# Side-chain substitutions in a minibinder for a Crossiella acyl-CoA dehydrogenase family protein

The target is an acyl-CoA dehydrogenase family protein from an unclassified Crossiella, possibly a single domain of it.

Target sequence: MAEELRQCAVVGACAFGEGLLAGALGLTVAHVGQRRQFGRVLAEFQAVAMQVADVRITARTVELVTRAACWKLGEGLAAREDVAVAGYWVGEGLPGALETCHHLHGGLGLDVSYPLHRFSALGRDLVRFLGALRAY

Starting binder sequence: SALEELIEDAEKIIENAEELIEEVKENVPEGDEEGEEIKDFARGLIDFMSAIVEKLEELVAEEN

Predicted structure:
């Protein structure tokens, strides 16, 4: 497979992974800001706030590494290391971040009329595809 | 082959993105801003993965 095709496929997969996580995080932030338990919104509990913060850090990291790789490819610069870094962060970080989003939704995350489960399914498929590209 | 496995993975992503579009159509009113953004994202993903599949299929044909 031509190296240029592989790099574009990796970066494109990372870009869509970035968008997917941003969407899941948005749903999560809205949910924990509205859902109440024990007389407080979920976002007020320290454990919930820390889990949201962990997802935000992953989302920001994925955004930065993906855009750096994308910029270098677009400029015709040597991007092999940047593409590898982006592939690593998305491949390793996306599953745990999406799992945390599901955990913070509780039973709502299993509701077929709520979109989170579709984000998780796409996330798993993207990570699998990305892993195969990186191993190629 | 490794190329054929990549094609299968990409086609699964396309299928799941199509299912996401249909779910939004069933559960979110047309014109809802968030619903339209989700459908636009899924369409972009389908377009990207379809282009990748085309290139991978060319490579498989070259191996035969």
């Amino acid at each position: 497979m031509a190296e240029e095709l592989r790099q574009c496929a990796v970066v494109g997969a990372c870009a869509f992974g970035e968008g997917l996580l941003a969407g899941a995080l948005g749903l999560t932030v809205a949910h924990v800001g509205q859902r109440r338990q024990f007389g407080r919104v979920l976002a007020e509990f320290q454990a919930v706030a820390m889990q949201v913060a962990d997802v935000r850090i992953t989302a920001r990291t994925v955004e930065l590494v993906t855009r750096a790789a994308c910029w270098k490819l677009g400029e015709g610069l040597a991007a092999r290391e940047d593409v590898a870094v982006a592939g690593y962060w998305v491949g390793e970080g996306l599953p745990g971040a999406l799992e945390t989003c599901h955990h913070l939704h509780g039973g709502l995350g299993l509701d077929v009329s709520y979109p989170l489960h579709r984000f998780s399914a796409l996330g798993r498929d993207l990570v699998r595809f990305l892993g195969a590209l990186r191993a190629y | 082959s490794a190329l054929e496995e990549l094609i299968e993975d990409a086609e699964k992503i396309i299928e799941n993105a199509e299912e996401l579009i249909e779910e939004v159509k069933e559960n979110v009113p047309e014109g809802d801003e968030e619903g339209e953004e989700i459908k636009d994202f899924a369409r972009g993903l389908i377009d990207f993965m379809s282009a990748i599949v085309e290139k991978l299929e060319e490579l498989v044909a070259e191996e035969n």

All structures and binding outcomes here are computational predictions, and none comes from an assay.

## The binder's second helix and the target surface around Phe16

The first candidate is F41T. In the starting design, which serves as the initial reference, binder Phe41 lies against target Phe16, Gly19 and Leu20. The predicted verdict is strongly detrimental. No reliable bound structure emerges, so the cause is uncertain, although a small polar side chain would cover little of this nonpolar patch.

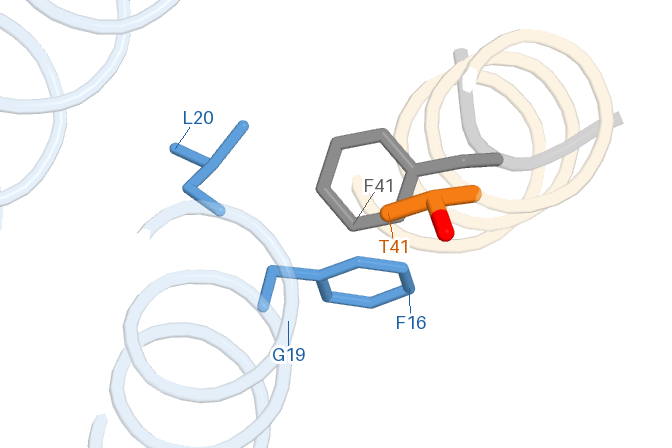
F41T near target Phe16, Gly19 and Leu20, with the old side chain in gray, the new one in orange and target residues in blue. In every panel, a dashed line is a polar contact in that particular model; the text goes by what most predictions agree on, which may be fewer bonds.

F41M exchanges the same ring for a flexible, nonpolar chain. It amounts to a downgrade in predicted binding. Methionine still reaches target Phe16 and Leu20 but not Gly19, suggesting that a flat ring covers the glycine more effectively.

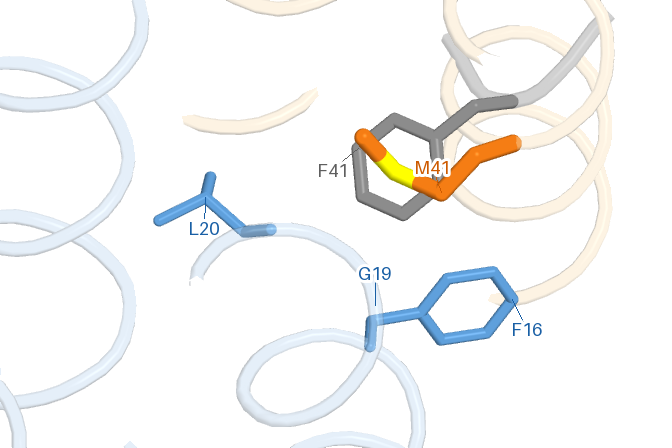
F41M near target Phe16, Gly19 and Leu20.

L45Y alters the binder leucine that sits between target Phe16 and Leu122. The variant shows a large loss of predicted affinity. Tyrosine keeps Phe16 and trades Leu122 for Leu126, while binder Ile38 parts from target Phe119. The larger ring may disturb the seating of the helix.

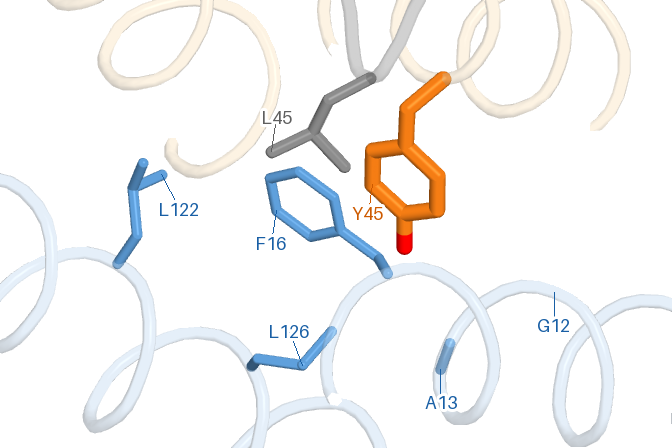
L45Y among target Gly12, Ala13, Phe16, Leu122 and Leu126.

I52Y enlarges a binder residue whose only target partner is Ala9. The substitution is notable for impairing modelled binding. Tyrosine retains Ala9 and extends to target Leu5, Phe129 and Leu133, so its contacts do not explain the decline. Its hydroxyl may be poorly suited to these nonpolar neighbours.

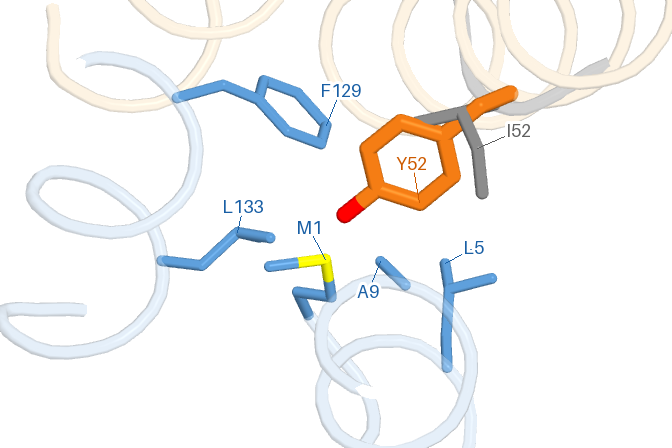
I52Y among target Met1, Leu5, Ala9, Phe129 and Leu133.

I52W replaces the same isoleucine, beside target Ala9, with a larger ring system. The computed verdict is inconsequential, and the reference stands. Tryptophan touches the same residues as tyrosine, adds target Met1 and forms a hydrogen bond to the backbone of target Leu5. Binder Phe48 and Leu56 gain contacts with target Cys8 and Leu5, respectively, but binder Ala10 leaves target Phe129 and binder Leu59 leaves Met1. The gains and losses may cancel.

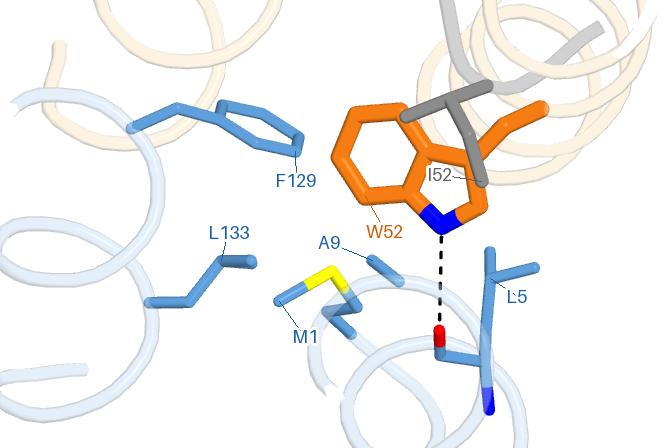
I52W among target Met1, Leu5, Ala9, Phe129 and Leu133.

F41L returns to the binder ring that covers target Phe16, Gly19 and Leu20. It can be regarded as a severe downgrade in predicted binding. Leucine touches all the same residues, so the contacts leave this unexplained. Shape may matter here as well as hydrophobicity.

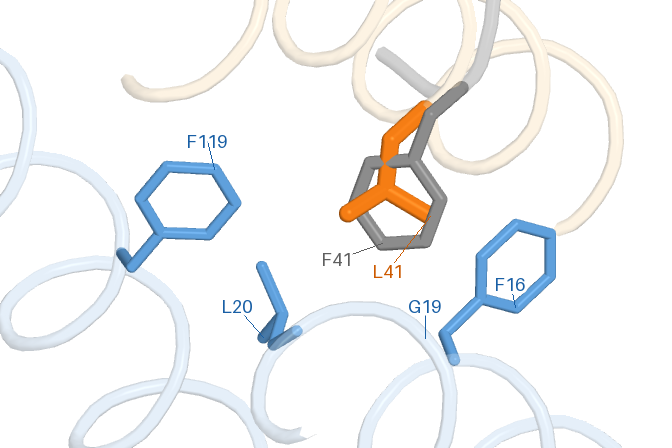
F41L near target Phe16, Gly19, Leu20 and Phe119.

L45E puts a charge where binder Leu45 meets target Phe16 and Leu122. Predicted affinity falls sharply. Glutamate keeps only Phe16, and partly burying a carboxylate without a partner is likely to be costly. Together with L45Y, this suggests that the site suits a moderately sized, fully nonpolar side chain.

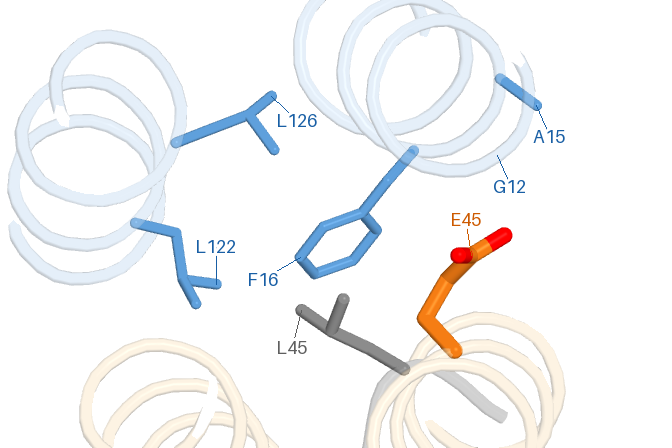
L45E among target Gly12, Ala15, Phe16, Leu122 and Leu126.

I52G removes the binder side chain that rests on target Ala9. This candidate merits attention because it greatly impairs computed binding. Its placement on the target is too uncertain to interpret. Glycine offers no side chain for packing and tends to destabilize helices, and either effect could contribute.

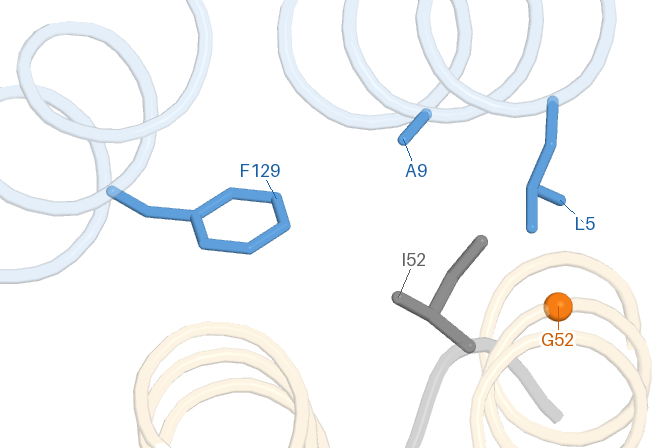
I52G near target Leu5, Ala9 and Phe129.

## The binder's first helix and the target from Arg118 to Phe129

I13F changes the binder isoleucine nestled against target Asp125, Leu126 and Phe129. The prediction judges it detrimental. Phenylalanine keeps these partners, but contacts shift along the helix. Binder Leu6 exchanges target Phe129 for Tyr136, binder Leu20 replaces Asn16 against target Leu122, and target Arg128 loses its packing with binder Asp9 while target Arg118 gains binder Val24. The extra bulk probably nudges the helix out of position.

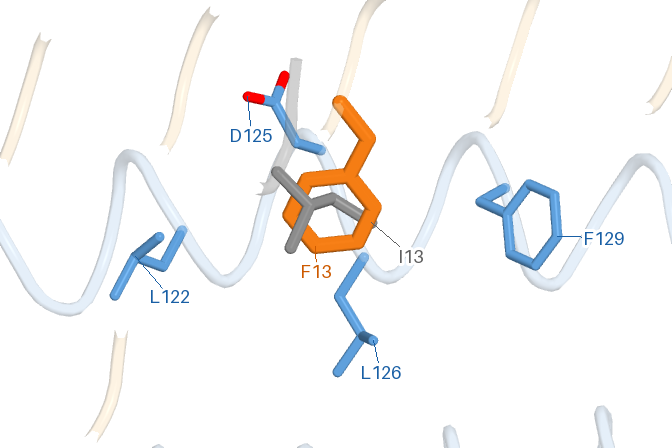
I13F among target Leu122, Asp125, Leu126 and Phe129.

E23K reverses the charge of binder Glu23, which forms a salt bridge with target Arg118. The result is a downgrade in modelled binding. Lysine still lies against the arginine, but the bridge is gone, as is the contact between binder Ile38 and target Phe119. Placing like charges together is a plausible cause.

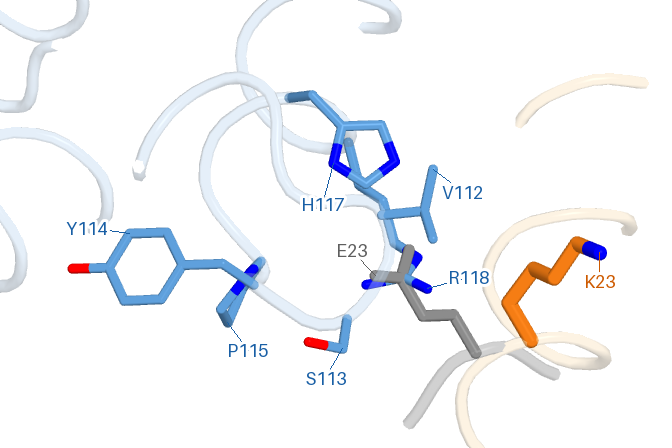
E23K near target Ser113, Pro115 and Arg118.

D9L replaces binder Asp9, which touches target Arg128 and Phe129 and forms a salt bridge with the former. The variant gains predicted affinity and becomes the reference. Leucine keeps both neighbours without the bridge. Nonpolar packing against the ring and the arginine's aliphatic stem may be worth more than the ion pair, and leucine also favors a helix more than aspartate does.

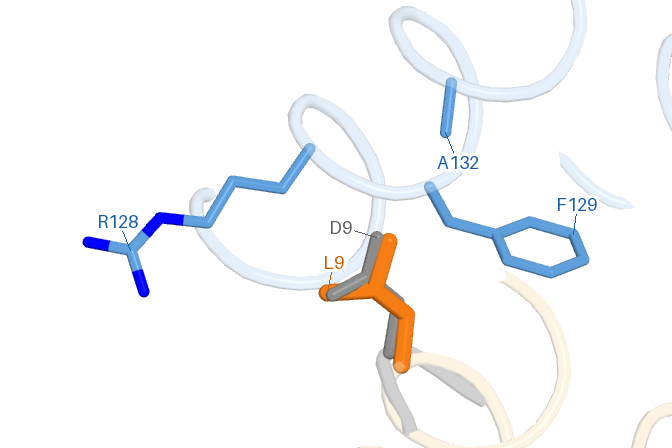
D9L near target Arg128, Phe129 and Ala132.

N16S shortens binder Asn16, a hydrogen-bond partner of target Asp125. The point of interest is that predicted binding hardly moves, so the substitution is not retained. Serine makes a hydrogen bond to the same aspartate, which probably accounts for the equivalence.

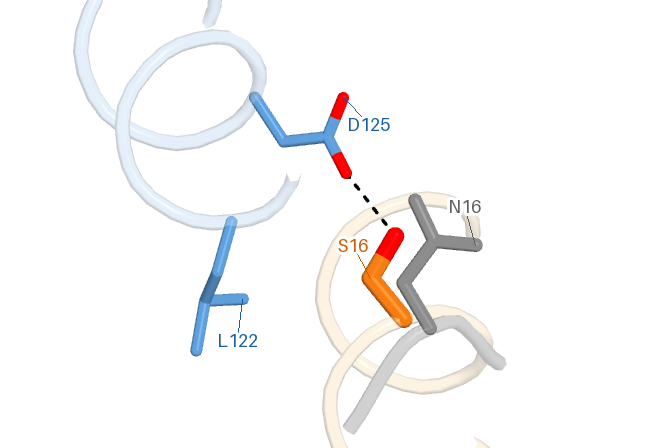
N16S near target Leu122 and Asp125.

## Both helices and the margins of the interface

The next candidate is A2Q/N16S/E34Q/F41T. In the reference, binder Ala2 touches target Tyr136, binder Asn16 bonds to target Asp125, binder Glu34 has no persistent partner, and binder Phe41 covers target Phe16, Gly19 and Leu20. The computed verdict is beneficial, and all four substitutions enter the reference.

Binder Gln2 stays on Tyr136, and binder Ser16 keeps the hydrogen bond while touching target Leu122. Binder Gln34 settles on target Gly26 and forms a hydrogen bond to its backbone, whereas binder Thr41 touches only Gly19. Elsewhere, binder Leu3 and Leu6 reach target Met1, binder Ala17 reaches Leu122, and binder Glu23 loses its salt bridge to target Arg118. No single substitution can be credited. Since F41T alone was strongly unfavorable in the starting design, its effect appears to depend on the surrounding sequence, perhaps through a slightly different seating of the helices.

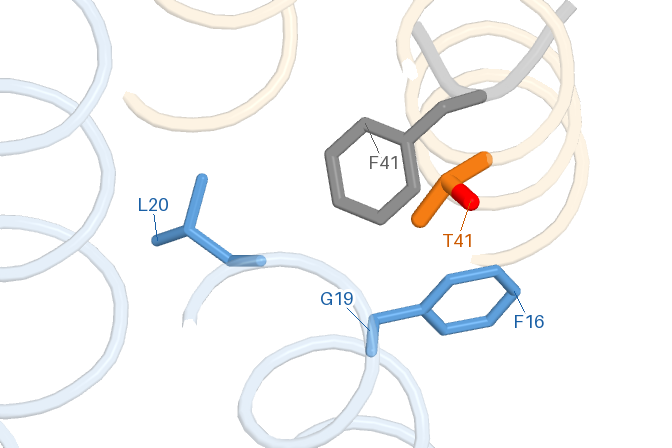
F41T near target Phe16, Gly19 and Leu20.

L6Q/K12M/V28A/I38L also spans both helices. Binder Leu6 is surrounded by target Met1, Phe129, Ala132, Leu133 and Tyr136. Binder Lys12 touches target Asp125, binder Ile38 touches target Phe119, and Val28 in the binder's loop has no lasting target contact. The combination is a major downgrade in predicted binding and yields no dependable model of the complex. A polar glutamine in the nonpolar surroundings of Leu6 is a possible cause, but the effects cannot be separated.

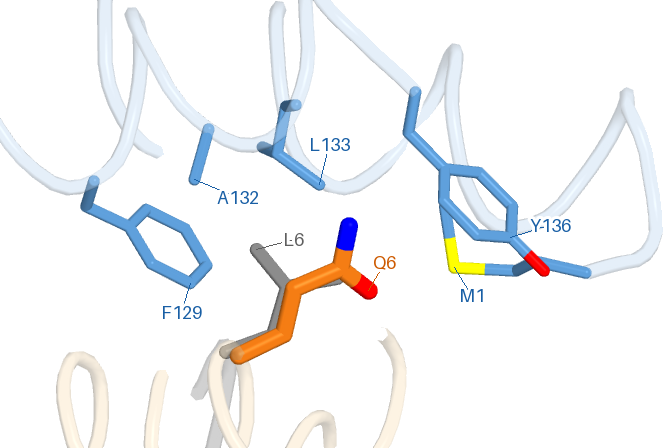
L6Q among target Met1, Phe129, Ala132, Leu133 and Tyr136.

E23A trims binder Glu23, which now rests against target Ser113, Pro115 and Arg118 without a salt bridge. Predicted affinity rises, and this candidate becomes the reference. Alanine touches only Pro115, binder Asn27 shifts its packing from Ser113 to Pro115, and binder Ile38 gains target Gly23. With the bridge already absent, a small, helix-favoring residue may allow a closer fit. This is compatible with the E23K result, where the replacement was long and positively charged and a bridge was sacrificed.

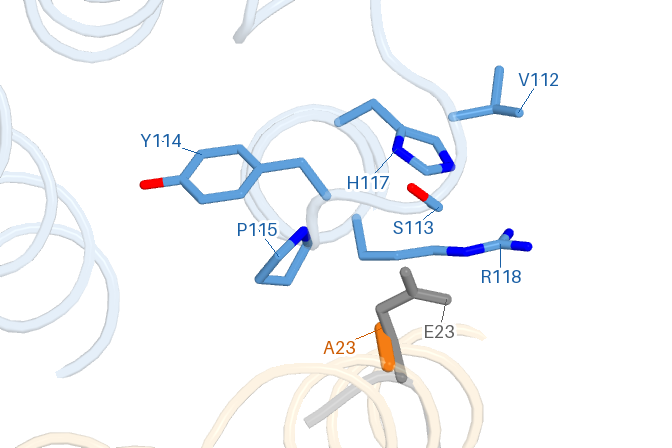
E23A near target Ser113, Pro115 and Arg118.

F48L replaces the binder ring spread over target Cys8, Ala9, Gly12 and Phe16. It is instructive because it markedly impairs modelled binding. Leucine keeps only Gly12 and Phe16, and new contacts of binder Thr41 with Phe16 and binder Ile52 with target Phe129 do not compensate. The target's small residues probably leave a shallow hollow that needs a broad side chain.

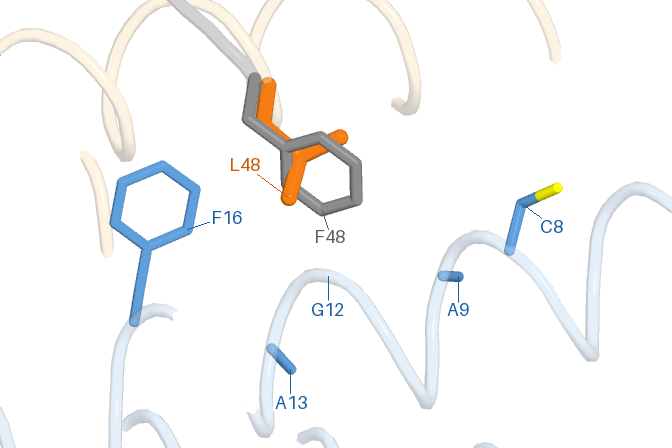
F48L near target Cys8, Ala9, Gly12, Ala13 and Phe16.

Q2E gives a negative charge to binder position 2, where glutamine touches target Tyr136. The predicted verdict is inconsequential, and the reference keeps glutamine. Glutamate makes the same contact, suggesting that the charge matters little at this end of the helix.

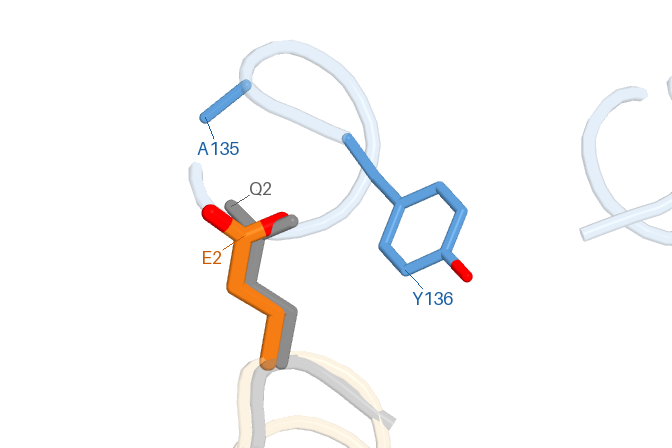
Q2E near target Ala135 and Tyr136.

## The interface as a whole

The best design carries A2Q/D9L/N16S/E23A/E34Q/F41T. It is predicted to bind far better than the starting design, and its interface is modelled with confidence.

Final binder sequence: SQLEELIELAEKIIESAEELIEAVKENVPEGDEQGEEIKDTARGLIDFMSAIVEKLEELVAEEN

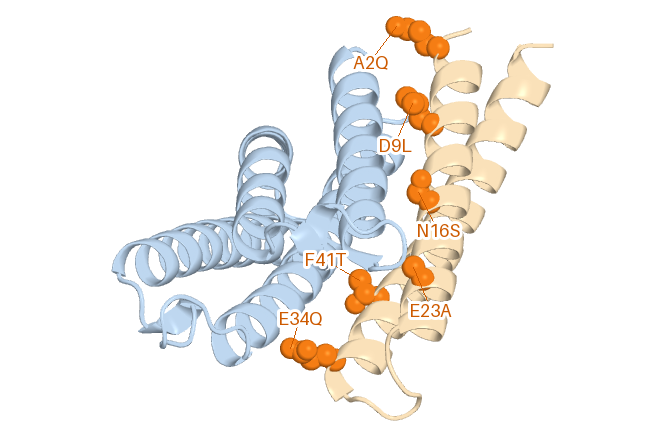
The final complex, with the target in pale blue, the binder in pale orange and the side chains that differ from the start as orange spheres.

The predictions favor a nonpolar core supplied by both binder helices. On the first, Leu6, Leu9 and Ile13 gather around target Phe129, with leucine preferred to aspartate at position 9 and isoleucine to phenylalanine at position 13. On the second, Leu45 fits against target Phe16, Leu122 and Leu126, and Phe48 covers the small residues around target Gly12. Binder position 52 accepts isoleucine or tryptophan, but not tyrosine or glycine. Position 41 depends on context: phenylalanine is the best of the residues tried in the starting design, and threonine is accommodated only alongside other substitutions.

Around this core, the models favor asparagine or serine at binder position 16 to bond with target Asp125, and alanine at position 23 once its salt bridge is gone. Binder Glu19 pairs with target Arg118, and binder Asn27 and Gln34 bond to the target backbone, although none of these is tested alone. Binder position 2 tolerates either glutamine or glutamate. The predictions disfavor charge or a bulky ring at binder position 45, leucine in place of the ring at position 48, and lysine at position 23 beside target Arg118.